The target is a glutaredoxin family protein from a Chloroflexota bacterium.

Target sequence: MALQPHPGTLLLYRRTDCTLCDEARILVQAALEQRVLRGESAVSVREVDVASDAELERRFGASVPVLSIDGMELGLAVSGRQIQAFLDRALGRAV

Starting nanobody, numbered sequentially along the chain: QVQLQESGGGLVQAGGSLRLTCALSERIDDFRILGWFRQPPGKEREFVASLRVSTGITHYTDSVKGRFTISRDNAENTLYLQMNSLKTEDTAVYYCAAVALLSGPDWEVLEYWGQGTQVTVSS

Folding the sequences together gives this model.
């Protein structure tokens, strides 16, 4: 049974030289892999350096790493449990 | 393009053993996770076992722990499920699955599935 990708893009706002941001990437990759293994849709992810735009720096700079998709956000995304719960809310979960 | 083909299913008596084989068309090292799922009659597909390629770490659903073993042969591009002490509730179509990461500025988790192989455990 083929799964369809989620139509949106999951944004990971981050900084260069940010250990927490690197850990968040790993946790997001792991969470998405587990979701796909249990039959949930894949999603594209884009990493965005907040230093690239003054408005992003102002909005997110103190909160990186930030996950964002479809108008939903999770700031200080440093917990695998919070990341998994966020993805379940934003992308849906088959129980 | 990427193809997974299961084999080794069949009819077996309770207490018996079977070994399922999944042939992959690409190198095992190109995948992040390999896994087995099953669909019992009249039920939804459920997780059985997984193997993270980079670490060799495995996970199993509780009902198969101690009885089933997931393993791989990198040289043969083959994933296995050794099923021992089979029970009638293990009756299902078994699917192998593979998870890959498409890397780049926009990365994506991709999944591939086999067509399934029937396992029937009689009492």

Every structure and binding outcome here comes from computation, and none has been measured.

## Step 1: R52P and V109T

Problem: The starting binder has no reliably predicted pose, so R52 in CDR2 and V109 in CDR3 have no known partners. Is the interaction with the target likely to be reinforced by R52P and V109T?

Solution: No, it is predicted to be undermined. The mutant cannot be placed reliably either, so no contacts explain the result. The starting design remains the parent sequence.

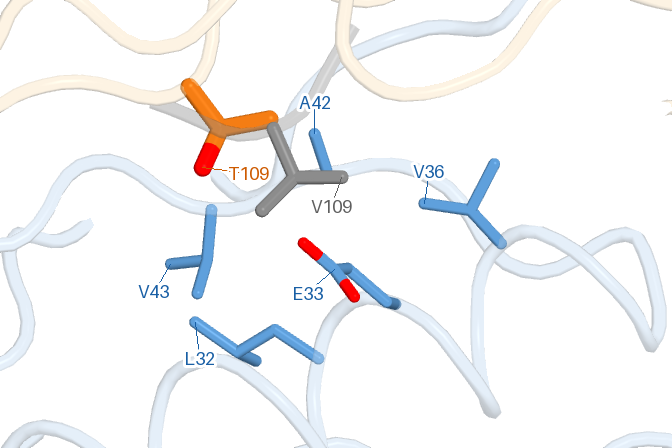
V109T near target L32, E33 and V36, with the old side chain gray, the new one orange and target residues blue. The close-ups each come from a single predicted structure, whose polar contacts are dashed; only those that persist from model to model count as bonds in the text.

## Step 2: R32Y and R52W

Problem: R32Y and R52W put aromatic rings in place of the binder's arginines at these CDR1 and CDR2 positions, whose contacts are undefined. Are they worth making?

Solution: Probably not; binding is predicted to fall. Losing two positive charges may matter, but there is still no dependable pose to support that idea. Both mutations are dropped.

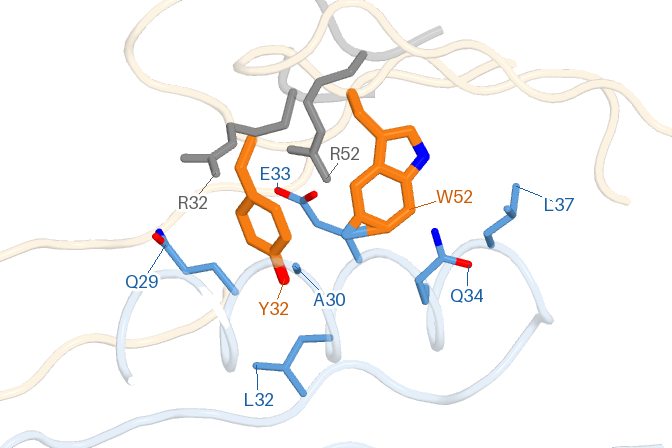
R32Y and R52W near target Q29, E33 and L37.

## Step 3: D106E

Problem: Binder D106, in CDR3, has no assignable contacts. Does D106E render the binder less effective at binding the target?

Solution: No, it is predicted to be more effective. A credible pose appears, with E106 lying against target strand residue R46 and forming a salt bridge to it. The charge is unchanged, so the extra methylene probably helps by extending the carboxylate's reach. D106E enters the parent sequence.

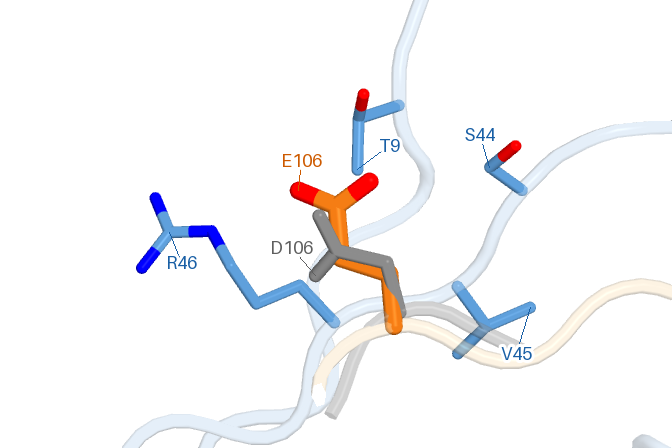
D106E near target S44, V45 and R46.

## Step 4: W107F and V109Y

Problem: In CDR3, W107 contacts target R25, V28, Q29, L32 and V45, pairs its backbone with that of V45, and hydrogen-bonds to target E47. Binder V109 rests on target helix residues L32, E33 and V36. Is the effect of W107F and V109Y on affinity positive, negative, or null?

Solution: Positive, by prediction, and both are kept. The smaller F107 retains target R25, Q29 and V45, including the backbone bond. Y109 meets target E33 and A42, and hydrogen-bonds to E33 and, through a backbone group, target S44.

The pose shifts: binder I33, F37 and F47 reach target V36, G39 and R38, respectively, while the salt bridge from binder E106 is among the contacts lost. The new fit may outweigh those losses, though neither mutation can be credited alone.

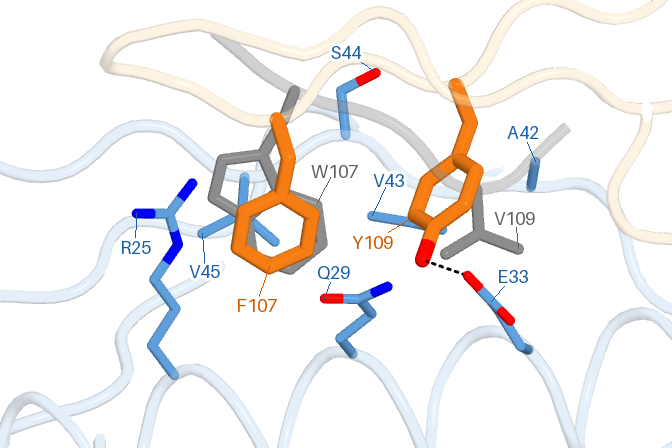
W107F and V109Y near target Q29, E33, S44 and V45.

## Step 5: Y109V and E111A

Problem: Binder Y109 engages target E33, A42 and S44. E111, also in CDR3, lies against target loop residues S41 and A42, hydrogen-bonding to the latter's backbone. Are Y109V and E111A likely to reinforce the interaction?

Solution: Yes, it is predicted to be reinforced. The pose moves again, putting V109 on target L32 and E33, and A111 on target V36. The contacts gained by binder I33, F37 and F47 in step 4 disappear, but binder F37 and V99 reach target L37, with V99 also meeting target E33. Two small nonpolar side chains plausibly let the binder settle against the helix. Both join the parent sequence.

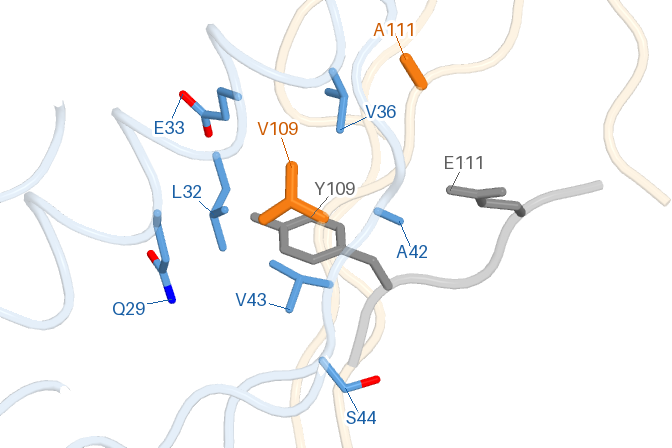
Y109V and E111A near target L32, E33, V36 and A42.

## Step 6: L101T

Problem: Binder L101, in CDR3, leans on Q29 of the target helix. Is L101T worth trying?

Solution: Probably not; binding is predicted to fall sharply. T101 hydrogen-bonds to target Q29, while binder E106 loses contact with target S44. A new hydrogen bond must compete with water, and here it apparently cannot replace leucine's larger nonpolar surface. L101 stays.

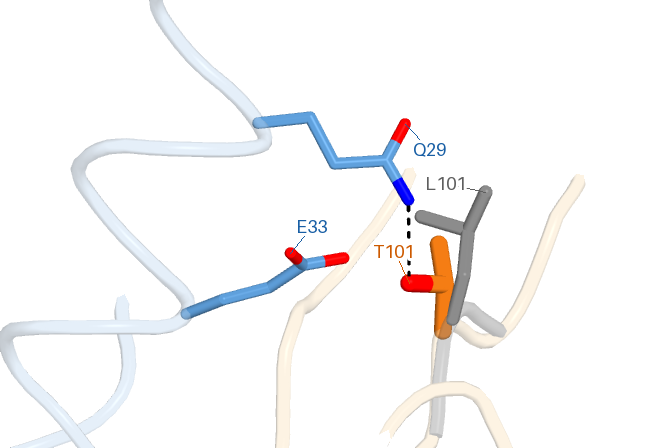
L101T near target Q29 and E33.

## Step 7: P105V and F107L

Problem: In CDR3, P105 only grazes target R46, while F107 contacts target R25, Q29 and V45. Do P105V and F107L make the binder less effective?

Solution: Yes, far less effective in the prediction, and it no longer has a trustworthy pose. Losing proline's restraint on the loop, the aromatic ring, or both could be responsible. The parent sequence stands.

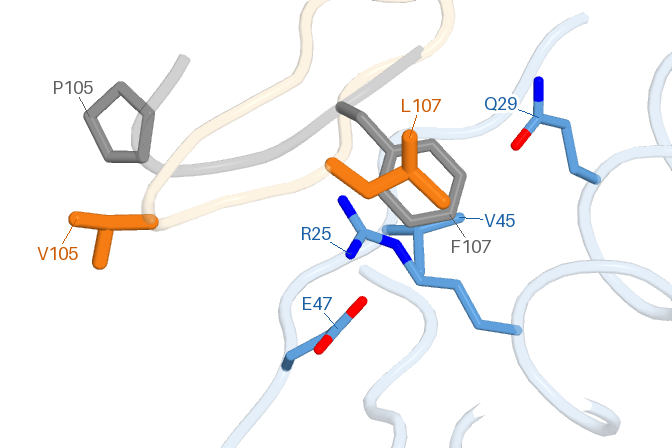
P105V and F107L near target R25, Q29, V45 and E47.

## Step 8: E106Q and E108S

Problem: Binder E106 lies along target S44, V45 and R46, with its salt bridge to R46 back in place. Nearby in CDR3, E108 touches target A42 and S44. Is the effect of E106Q and E108S on affinity positive, negative, or null?

Solution: Negative, as modelled. Q106 still touches target R46 but cannot form a salt bridge, and S108 hydrogen-bonds to target S44. The lost charge pair is a plausible cause, although the two mutations are not separated. Neither is kept.

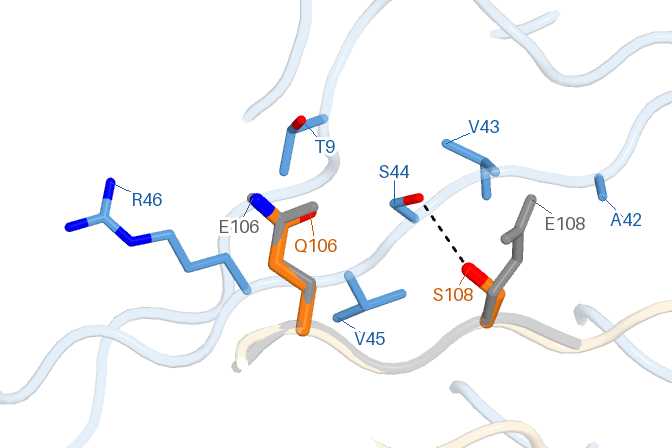
E106Q and E108S near target A42, S44 and R46.

## Step 9: V99N and A111M

Problem: In CDR3, V99 sits against target E33, V36 and L37, and A111 against target V36. Is the interaction likely to be reinforced by V99N and A111M?

Solution: No, it is predicted to be severely undermined, leaving no reliable pose. A polar amide may suit this largely hydrophobic patch poorly, and methionine may crowd a site that accommodates alanine. The pair is discarded.

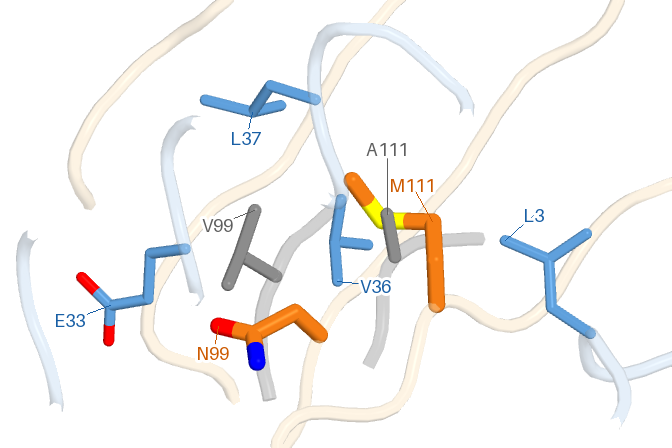
V99N and A111M near target E33, V36 and L37.

## Step 10: R32M and L110F

Problem: Binder R32 forms a salt bridge with target E33, and L110 in CDR3 touches target A42. Would R32M with L110F be worthwhile?

Solution: Probably not; a large drop in binding is predicted, and the binder's placement becomes uncertain. Methionine cannot pair with the target's negative charge, and phenylalanine adds rigid bulk, so either might contribute. The parent sequence is unchanged.

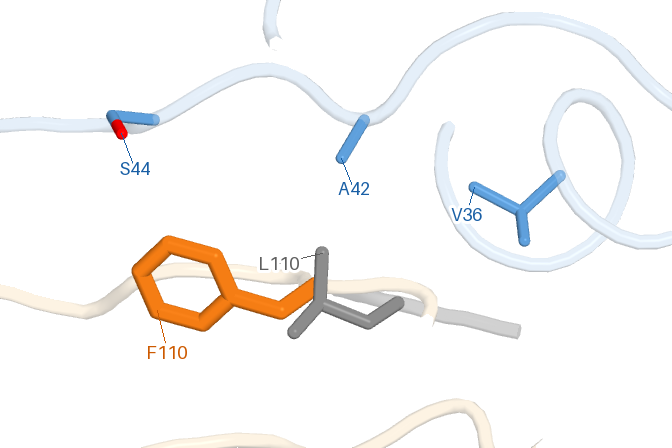
L110F near target V36, A42 and S44.

## Step 11: L101M and P105M

Problem: Binder L101 rests on target Q29, and binder P105 brushes target R46. Do L101M and P105M render the binder less effective?

Solution: Yes, it is predicted to be less effective. M101 keeps the contact with target Q29, M105 only skims target V45, R46 and E47, and binder E106 loses target S44. Two flexible side chains may loosen CDR3 while adding little packing. Neither is carried forward.

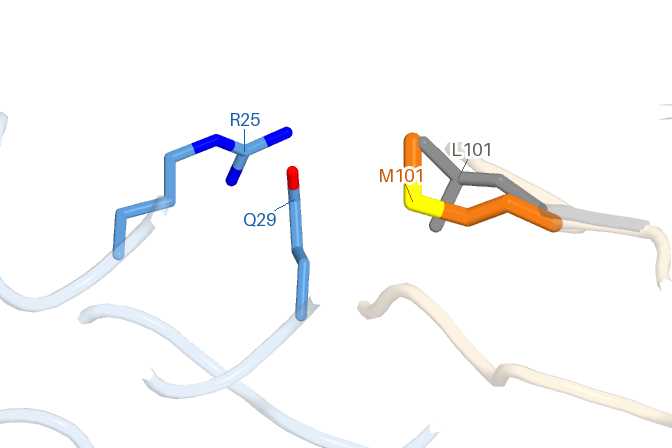
L101M near target R25 and Q29.

## Step 12: A111R

Problem: Binder A111 sits against V36 on the target helix. Is the effect of A111R on affinity positive, negative, or null?

Solution: Strongly negative, by prediction. R111 contacts target V36 and L37 and hydrogen-bonds to their backbones, and some contacts form elsewhere. However, binder V99 loses target V36, binder W113 loses target L37, and binder E106 loses target S44. The long side chain seems to make its bonds at the expense of existing packing. A111 stays.

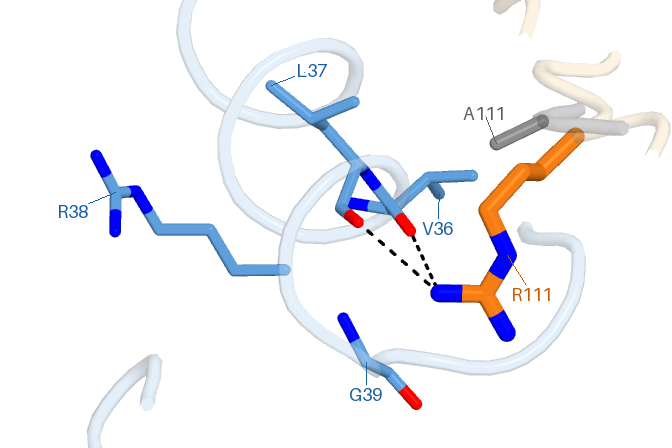
A111R near target V36, L37, R38 and G39.

## Step 13: P105M and F107N

Problem: Binder P105 hardly reaches target R46, whereas binder F107 lies against target R25, Q29 and V45. Are P105M and F107N likely to reinforce the interaction?

Solution: No, it is expected to be greatly undermined. N107 keeps the backbone bond to target V45 but none of the ring's packing, M105 grazes the same valine, and the pose shifts. P105M also appears in the milder loss of step 11, which points toward the missing ring without proving it responsible. Both are dropped.

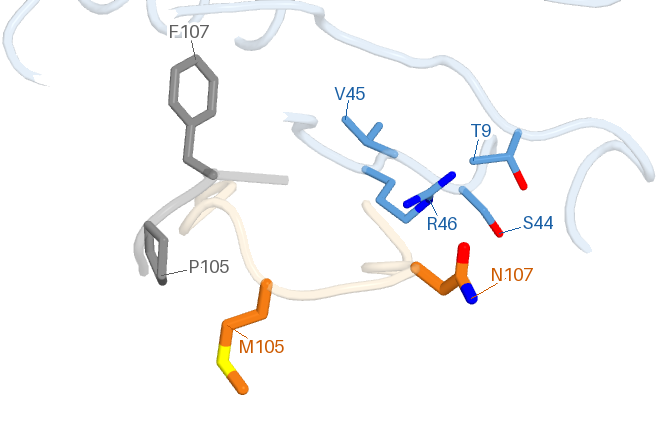
P105M and F107N near target S44, V45 and R46, with the old binder laid onto the new pose.

## Step 14: F107W and E108V

Problem: Binder F107 contacts target R25, Q29 and V45, and binder E108 contacts target A42 and S44. Are F107W and E108V worth making?

Solution: Probably, yes. A gain in binding is predicted. W107 spans target V28, Q29, L32 and V45, keeps the backbone bond and hydrogen-bonds to target E47. V108 rests on target S44, while binder E106 loses target V45.

The larger ring may better fill the space between helix and strand, and valine may favor an extended backbone beside that strand. Their separate shares are unknown, and both enter the parent sequence.

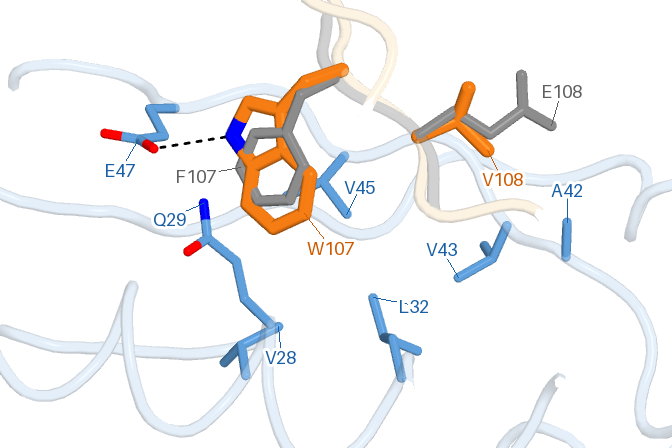
F107W and E108V near target V28, L32, V45 and E47.

## Step 15: I33E and L110F

Problem: In CDR1, I33 now lies against target E33 and L37, while binder L110 lightly touches target V36 and A42. Do I33E and L110F make the binder less effective?

Solution: Yes, much less effective, as computed. The new glutamate finds no stable partner and may be repelled by target E33. F110 meets target V36, possibly displacing binder V99, which loses target E33, V36 and L37. New contacts elsewhere, including a backbone bond from binder P105 to target E47, do not compensate. The parent sequence stands.

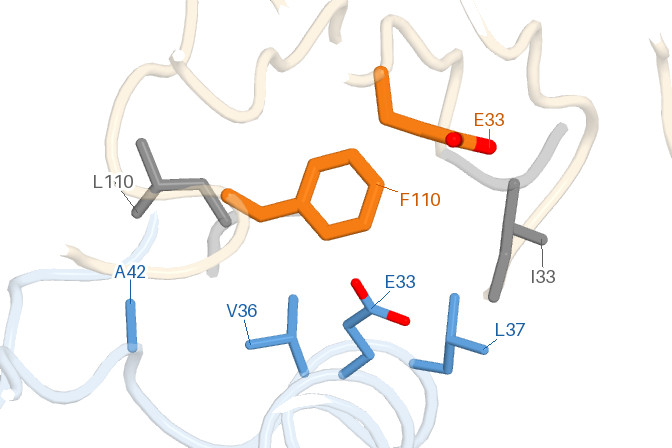
I33E and L110F near target E33, V36, L37 and A42.

## Step 16: V99I and L101I

Problem: Binder V99 contacts target E33, V36 and L37, and binder L101 now just brushes target Q29. Is the effect of V99I and L101I on affinity positive, negative, or null?

Solution: Negative, in the prediction. I99 keeps target V36 and L37 but loses target E33, while I101 sits more fully against target Q29. Exact shape may matter, but these small contact changes do not clearly explain the result. Neither mutation is kept.

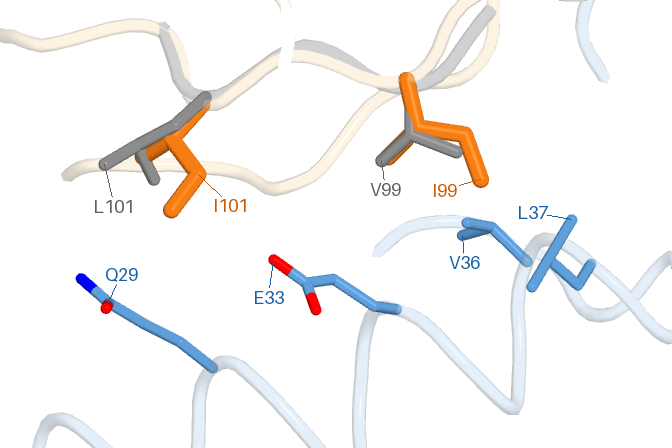
V99I and L101I near target Q29, E33, V36 and L37.

## Step 17: I33V and L110I

Problem: Binder I33 rests on target E33 and L37, and binder L110 skims target V36 and A42. Is the interaction likely to be reinforced by I33V and L110I?

Solution: No, it is predicted to be left about as is. V33 touches the same target residues more lightly, and I110 remains marginal. Both positions appear to tolerate these modest aliphatic swaps. The parent sequence is retained.

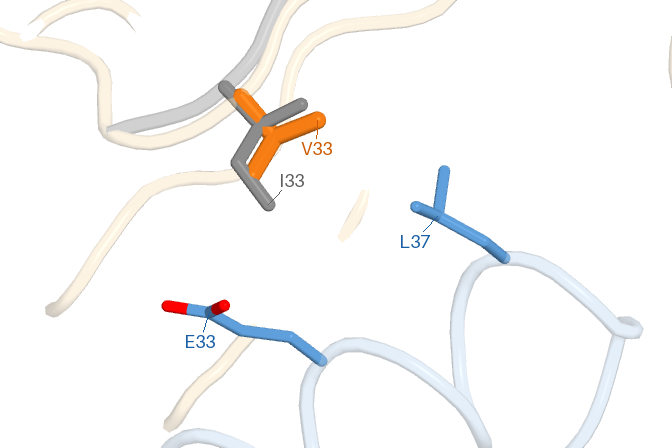
I33V near target E33 and L37.

## The resulting design

The best design is the one from step 14. It differs from the start by D106E, E108V and E111A, has a confidently modelled interface, and is predicted to bind far better.

Final sequence: QVQLQESGGGLVQAGGSLRLTCALSERIDDFRILGWFRQPPGKEREFVASLRVSTGITHYTDSVKGRFTISRDNAENTLYLQMNSLKTEDTAVYYCAAVALLSGPEWVVLAYWGQGTQVTVSS

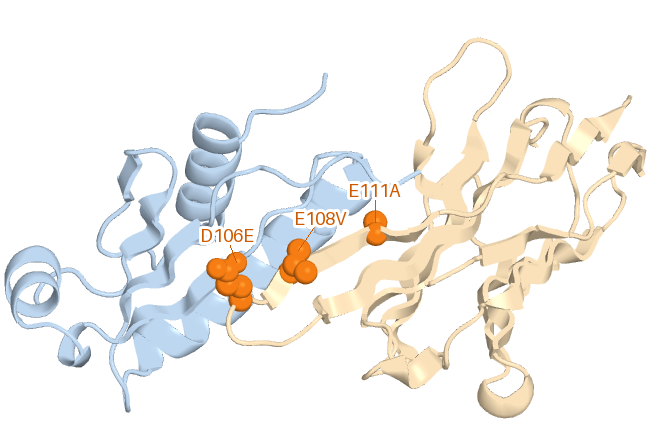
The whole final complex, with the target pale blue, the binder pale orange and the side chains that differ from the start as orange spheres.

## What this target wants

The predictions favor a CDR3 that grips the target's helix and neighboring strand together. On the strand side, they favor glutamate at binder position 106 to pair with target R46, and an aromatic ring at 107, whose backbone bonds to target V45. Tryptophan there, together with valine at 108, fares best.

Along target L32, E33, V36 and L37, they favor the compact nonpolar side chains of binder V99, V109 and A111, supported by I33 and framework F37. Leucine is preferred at binder position 101, beside target Q29. Binder R32 and R52 both form salt bridges with target E33 in the final model, and every variant lacking either fares worse, though each also carries a second mutation.

The clearest things to avoid, each tested alone, are threonine at binder position 101 and arginine at 111, despite the hydrogen bonds they add. Paired mutations also argue, less directly, against removing the charge at 106, the ring at 107 or the proline at 105, and against placing an acid at 33, an amide at 99 or phenylalanine at 110.